# Nanobody variants against a Stappiaceae DUF1508 protein

The target was a DUF1508 domain-containing protein from Stappiaceae, or possibly one domain of it.

Target sequence: MKTTWKRTSPDRDNDGTATTNALPGISARVYLENGGRHWYWFVNGKAAISRGQEDTKDGAKAAVEAEFERIAAER

Starting nanobody (VHH): QVQLVESGGSLVQPGGSLRLSCAASGRYLRAYAIGWFRQAPGKEREFVAAIFLVTGRKNYADSAKGRFTLSRDNTKNTVYLQMNSLKPDDTAVYYCAASRVGIVELSESDVNYWGQGTQVTVSS

Structure prediction before any mutation:
Amino acid sequence: MKTTWKRTSPDRDNDGTATTNALPGISARVYLENGGRHWYWFVNGKAAISRGQEDTKDGAKAAVEAEFERIAAER
Amino acid sequence: QVQLVESGGSLVQPGGSLRLSCAASGRYLRAYAIGWFRQAPGKEREFVAAIFLVTGRKNYADSAKGRFTLSRDNTKNTVYLQMNSLKPDDTAVYYCAASRVGIVELSESDVNYWGQGTQVTVSS
Repeated sequence: MKTTWKRTSPDRDNDGTATTNALPGISARVYLENGGRHWYWFVNGKAAISRGQEDTKDGAKAAVEAEFERIAAER
Repeated sequence: QVQLVESGGSLVQPGGSLRLSCAASGRYLRAYAIGWFRQAPGKEREFVAAIFLVTGRKNYADSAKGRFTLSRDNTKNTVYLQMNSLKPDDTAVYYCAASRVGIVELSESDVNYWGQGTQVTVSS
């Protein structure tokens, strides 16, 4: 499974969006809490699927990628 | 799907210690937070502690902080709850729980799979 990450805005490094061709209609976002120290992550389809919080950007991205793998395996 | 089997519940004296185990089986376990809730007689089931397996992030309810410690055995997919300085108020059925939500504190509605529960009794 290939996950595609991109910045949600081209000029920001603290807000990213992910998709994968293996999961049409599923997307994810990670972003740094405004003024904070925590990275939020969200995975959505037609409705919210899962969410969480990590101490680092890489942790939030790892959470998203693990969730994409779980969703693909359960379909 | 995920299956959870708790063990280690016992009768202990106040001030004692006890270690609970939750053996998890299933596919893609690393995408789950695995942890513990408890339910005392006449009370709602409440969050105790959880670990998000992919990142190792641990979260504790205020009632557990300083006395309870989560750990895991990466080779066995087993999560442990070490409970120290036990009080009568800790008497409850302890449930292992698995959730695909990785937030600081889980609610019952966040839980996808429950274990059967193990009884902990703290009494003189």

The site combined a helix face, running from target G59 to E74, with a strand surface that included W41 and I49 through E54. Numbering is sequential along each chain and follows no antibody scheme. All complexes were modelled, and every outcome was a prediction drawn from those models rather than a measurement.

## Y32->F

Binder Y32, in CDR1, lay against target R70 and hydrogen-bonded to E74. In this binder, Y32->F made little difference to predicted binding, and the starting design remained the current lead. Phenylalanine lost the hydrogen bond but kept the R70 contact, suggesting that the ring sufficed in this background.

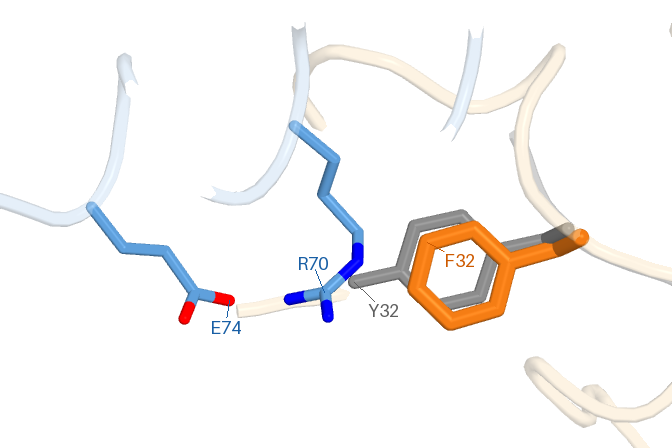
Y32->F beside target R70 and E74, with the old side chain gray, the new one orange and target residues blue. The close-ups each come from a single predicted structure, whose polar contacts are dashed; the discussion ignores those that don't recur across predictions.

## A31->G/R100->Y

Binder A31, in CDR1, touched target A66 and R70, while R100, in CDR3, also rested against R70. The pair improved modelled target engagement and became the current lead. G31 only grazed the helix, and Y100 contacted target S50 and R70. Relieving repulsion between two arginines probably helped, although this variant could not separate the mutations.

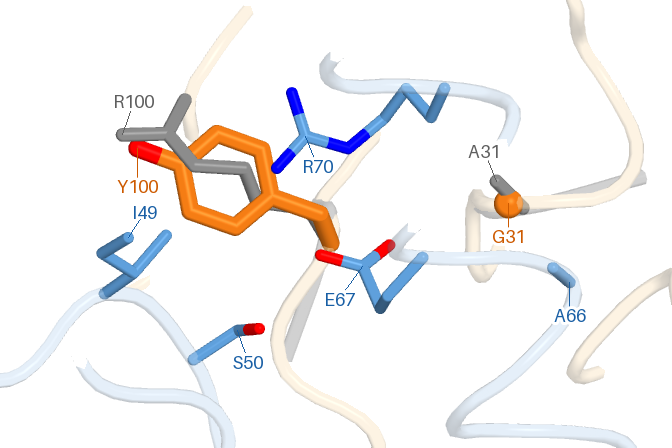
A31->G/R100->Y with target S50, A66, E67 and R70.

## Y28->W

Y28->W enlarged a CDR1 ring that lay across target A66, E69 and R70. This binder was predicted to bind more weakly than the current lead and was dropped. Tryptophan reached target A73 but left A66, and binder R57 switched its salt bridge from target E54 to D55. The larger ring may have fitted the helix less well.

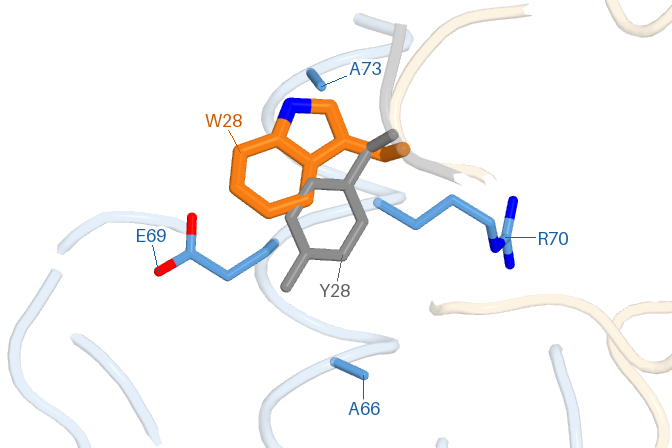
Y28->W with target A66, E69, R70 and A73.

## T55->N

Binder T55, in CDR2, hydrogen-bonded to target E54 and nestled against E54 and G59. The T55->N variant's affinity was estimated to be far below that of the current lead. Asparagine kept a hydrogen bond to E54 but lost the packing, and binder F52 left target W41. Threonine, which was retained, apparently contributed shape as well as polarity.

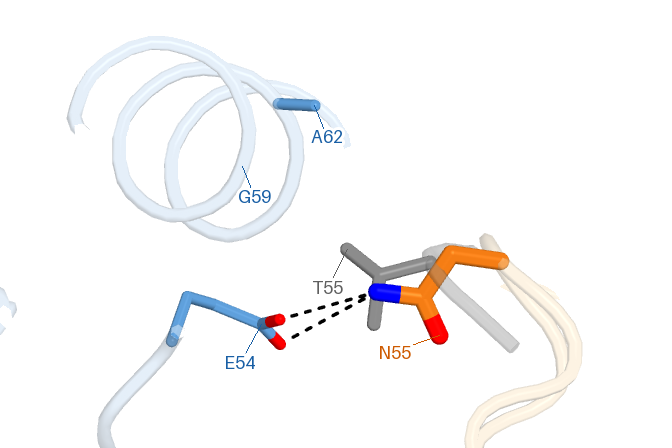
T55->N with target E54, G59 and A62.

## I103->N

Binder I103, in CDR3, leaned on target R51. Here, I103->N boosted predicted binding and was carried into the current lead. Asparagine hydrogen-bonded to the backbone of target Q53 and touched E54, while binder D110 gained a salt bridge with target R51. Removing the bulky hydrophobic group may have opened R51 to that charged partner.

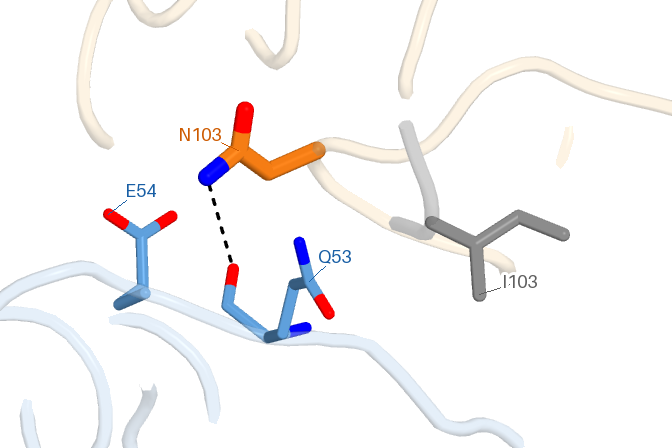
I103->N with target Q53 and E54, the old binder superimposed on the new pose.

## Y100->F/N103->Q

Binder Y100 contacted target S50 and R70, and binder N103 engaged target Q53 and E54. Together, the mutations reduced modelled engagement relative to the current lead, and neither was kept. F100 held both contacts, whereas the longer Q103 only brushed the strand and lost the backbone hydrogen bond. The missing hydroxyl, the added length or both could have been responsible.

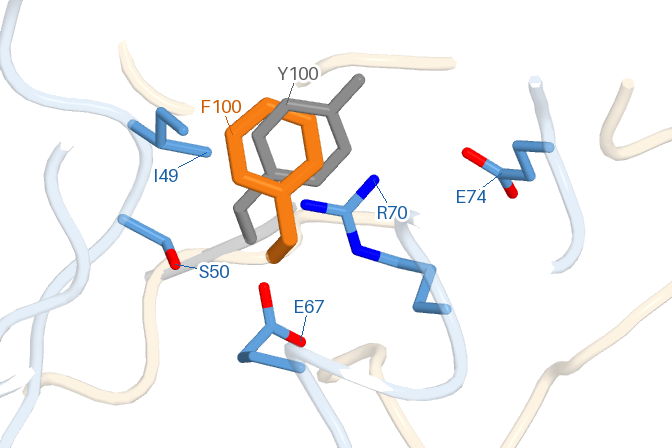
Y100->F with target S50, E67, R70 and E74.

## R30->A/G102->F

Binder R30, in CDR1, scarcely reached target A66, while G102, in CDR3, formed backbone-to-backbone hydrogen bonds with target R51 and Q53. This binder was expected to bind far more weakly than the current lead and was set aside. A30 remained peripheral and F102 kept the backbone pairing, but binder N103 lost its hold on target Q53 and E54. The new ring may have disturbed the loop, although its effect was not isolated.

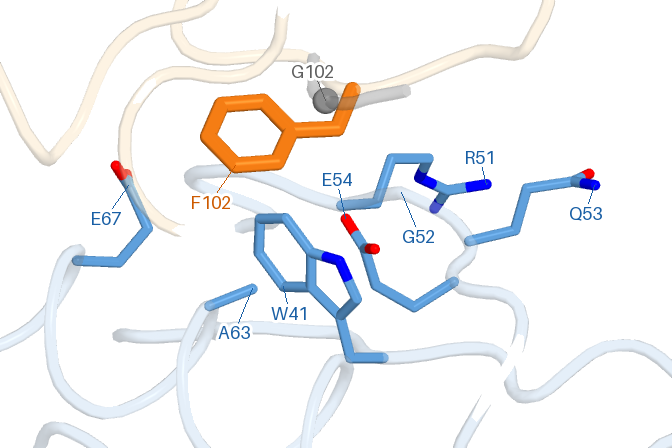
G102->F with target W41, R51, G52 and Q53.

## Y100->R

Y100->R restored the original arginine in place of the ring against target S50 and R70. The variant's estimated affinity was much lower than that of the current lead, so tyrosine stayed. No reliable bound arrangement emerged. Repulsion from target R70 was a plausible cause, and the result supported a role for Y100 in the earlier gain.

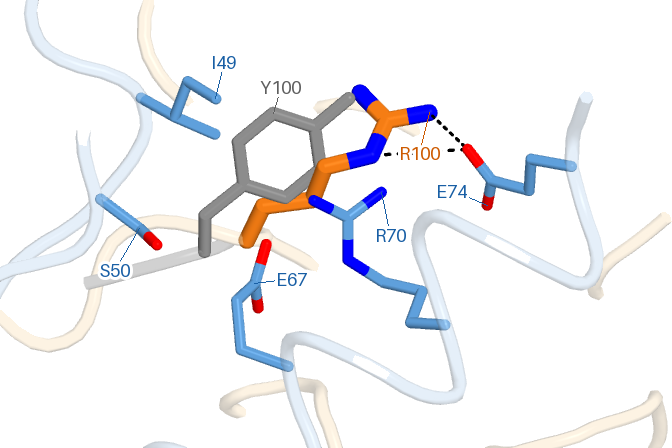
Y100->R with target S50, E67, R70 and E74.

## Y28->Q/D110->V

Binder Y28 covered target A66, E69 and R70, and D110, in CDR3, paired with target R51. In this binder, Y28->Q/D110->V sharply reduced predicted binding and was discarded. The binder could not be placed with confidence. Losing either the aromatic surface or the negative charge might have contributed.

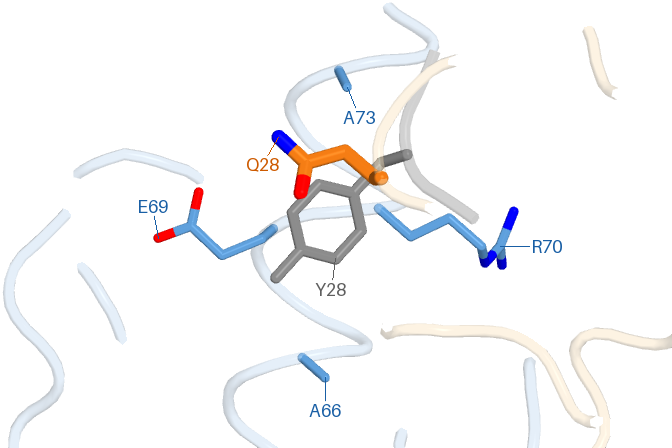
Y28->Q with target A66, E69, R70 and A73.

## G102->N

G102->N added a polar side chain where the binder's backbone paired with target R51 and Q53. Modelled engagement fell far below that of the current lead, and glycine was retained. N102 preserved the pairing and added a hydrogen bond to target E54, but binder N103 left E54 and binder D110 lost its salt bridge. The position seemed to need glycine's small size or backbone freedom more than an extra bond.

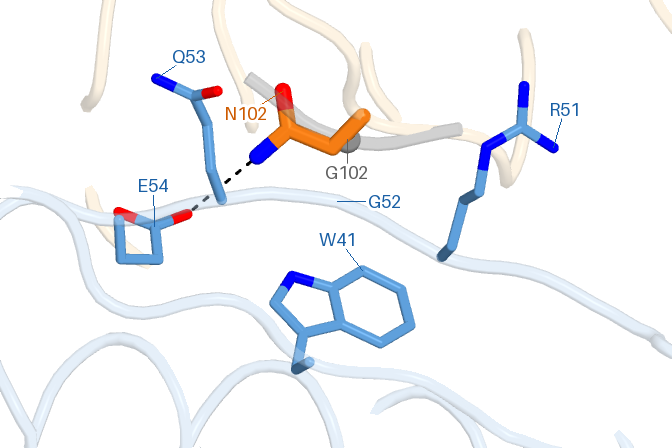
G102->N with target W41, R51, Q53 and E54.

## V54->M/V101->Q

Binder V54, in CDR2, touched target A66, and V101, in CDR3, rested on target R51. This binder was computed to bind much more weakly than the current lead, so both valines stayed. M54 additionally reached target A62, while Q101 touched target S50 and hydrogen-bonded to the backbone of I49 and R51.

Elsewhere, binder Q1 and R27 lost packing against the helix, and N103 lost its backbone hydrogen bond. The longer side chains may have gained local contacts at the expense of the overall fit.

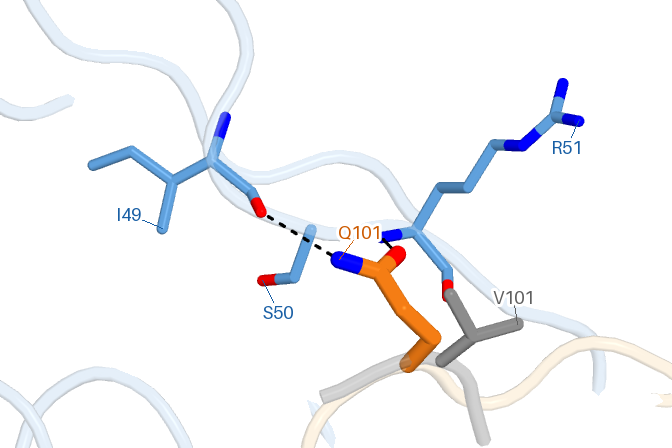
V101->Q with target I49, S50 and R51.

## D110->T

D110->T removed the binder carboxylate that paired with target R51. The variant's affinity was estimated to be far lower than that of the current lead, and it was dropped. No dependable pose was available to inspect, but a neutral threonine cannot form the salt bridge, which suggested that the charge pair mattered.

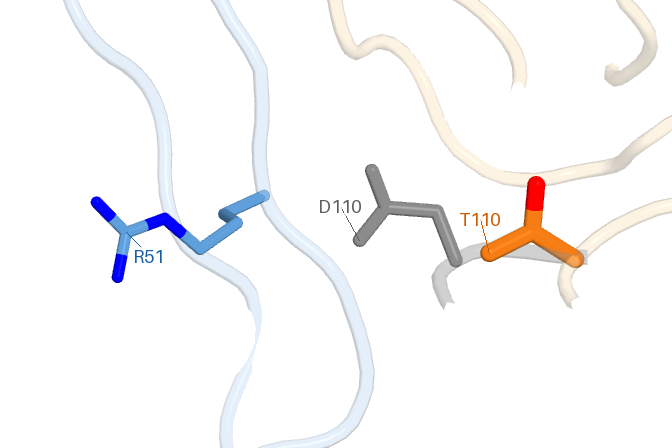
D110->T with target R51.

## Y32->F/Y100->F

These mutations removed the hydroxyls from binder Y32, which contacted target R70 and E74, and Y100, which contacted target S50 and R70. In this binder, they greatly reduced predicted binding, and both tyrosines were kept. Each phenylalanine retained only R70, and binder Q1 lost its packing with target E74. Since Y32->F had been tolerated earlier, either position 100 accounted for the loss or the Y32 hydroxyl mattered more in this background.

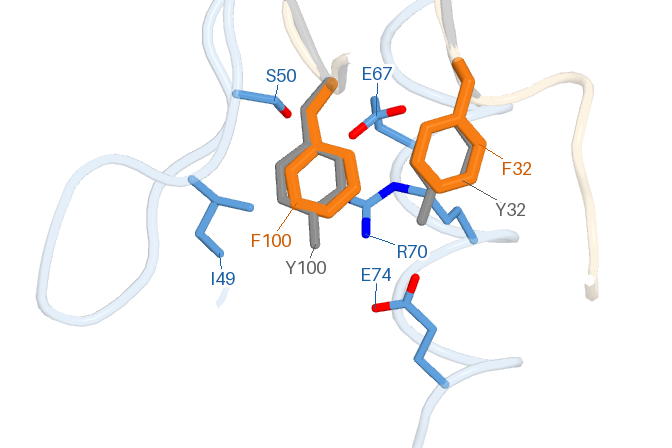
Y32->F/Y100->F with target S50, R70 and E74.

## Y28->G

Y28->G deleted the binder side chain spanning target A66, E69 and R70. The effect on modelled engagement was a large reduction, leaving the current lead unchanged. Glycine merely skimmed target R70 and A73, and binder N103 and D110 lost their strand contacts. The tyrosine may therefore have helped to seat the whole binder.

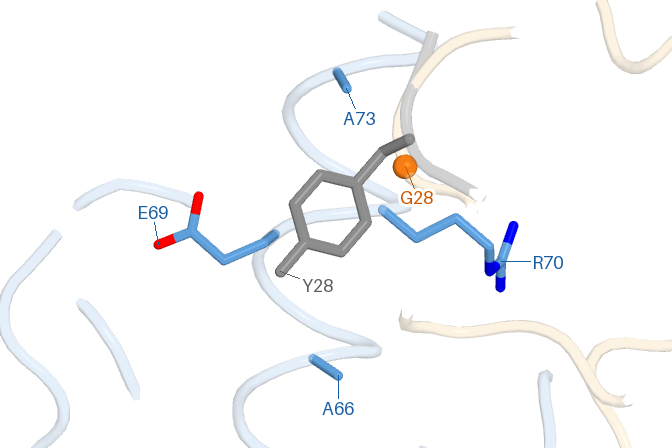
Y28->G with target A66, E69, R70 and A73.

## Y100->Q

Y100->Q exchanged the binder ring at target S50 and R70 for a flexible, neutral amide. This binder was predicted to bind far more weakly than the current lead and was not kept. Its pose was too uncertain to interpret. Avoiding positive charge was apparently insufficient, pointing to a contribution from tyrosine itself.

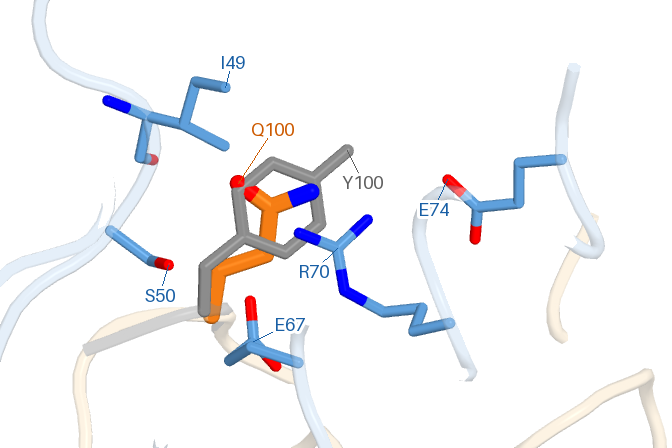
Y100->Q with target S50, E67, R70 and E74.

## N103->G

Binder N103 hydrogen-bonded to the backbone of target Q53 and lay against E54. The N103->G variant's estimated affinity was higher than that of the current lead, which it replaced. Glycine made only glancing contact with Q53, but binder T55 and R57 gained packing against target G59 and E54, respectively. Less bulk at position 103 may have let CDR2 settle closer, consistent with the progression from isoleucine to asparagine to glycine.

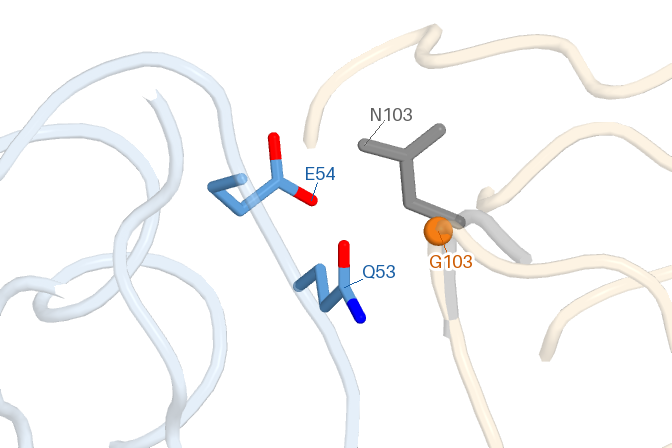
N103->G with target Q53 and E54.

## G102->Q/D110->Q

Binder G102 paired with the backbone of target R51 and Q53, while D110 formed the salt bridge to R51. Here, G102->Q/D110->Q severely weakened predicted binding, and the current lead stood. No trustworthy pose was obtained. The mutations could not be separated, but earlier single changes at each position had also been costly.

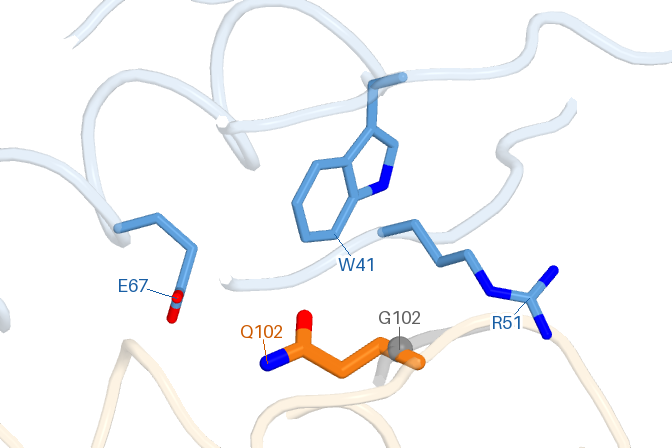
G102->Q with target W41, R51 and E67.

## A31->G/R100->Y/I103->G

The best design carried A31->G/R100->Y/I103->G. It was predicted to bind far better than the starting nanobody, and its interface was modelled with confidence.

Final sequence: QVQLVESGGSLVQPGGSLRLSCAASGRYLRGYAIGWFRQAPGKEREFVAAIFLVTGRKNYADSAKGRFTLSRDNTKNTVYLQMNSLKPDDTAVYYCAASYVGGVELSESDVNYWGQGTQVTVSS

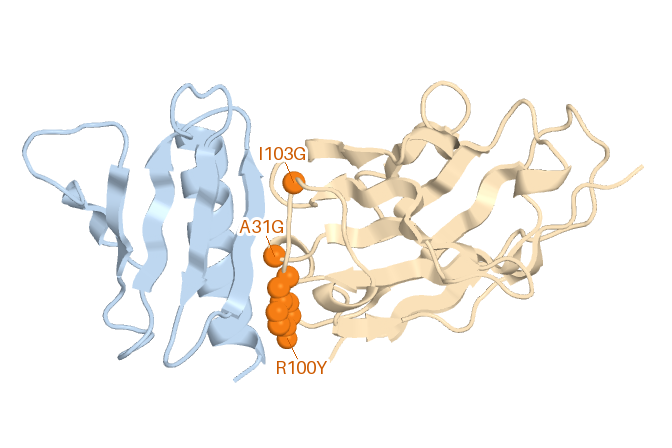
The final complex, with the target pale blue, the binder pale orange and the A31->G/R100->Y/I103->G positions as orange spheres.

## What the predictions favored

Along the target helix, the predictions favored tyrosines around R70, especially at binder positions 28 and 100, with less certain need for the hydroxyl at 32. In CDR2, they preferred threonine to asparagine at 55, beside target E54 and G59. Binder F52 contacted target W41 and A63 but was never varied.

Along the target strand, they favored glycine at binder position 102 for backbone pairing, minimal bulk at 103, and aspartate at 110 opposite target R51.

The changes to avoid in the binder were arginine or glutamine at 100, enlarging or deleting the ring at 28, adding a side chain at 102, neutralizing 110, and lengthening V54 and V101 together. Extra hydrogen bonds did not reliably improve predicted binding when existing contacts were lost.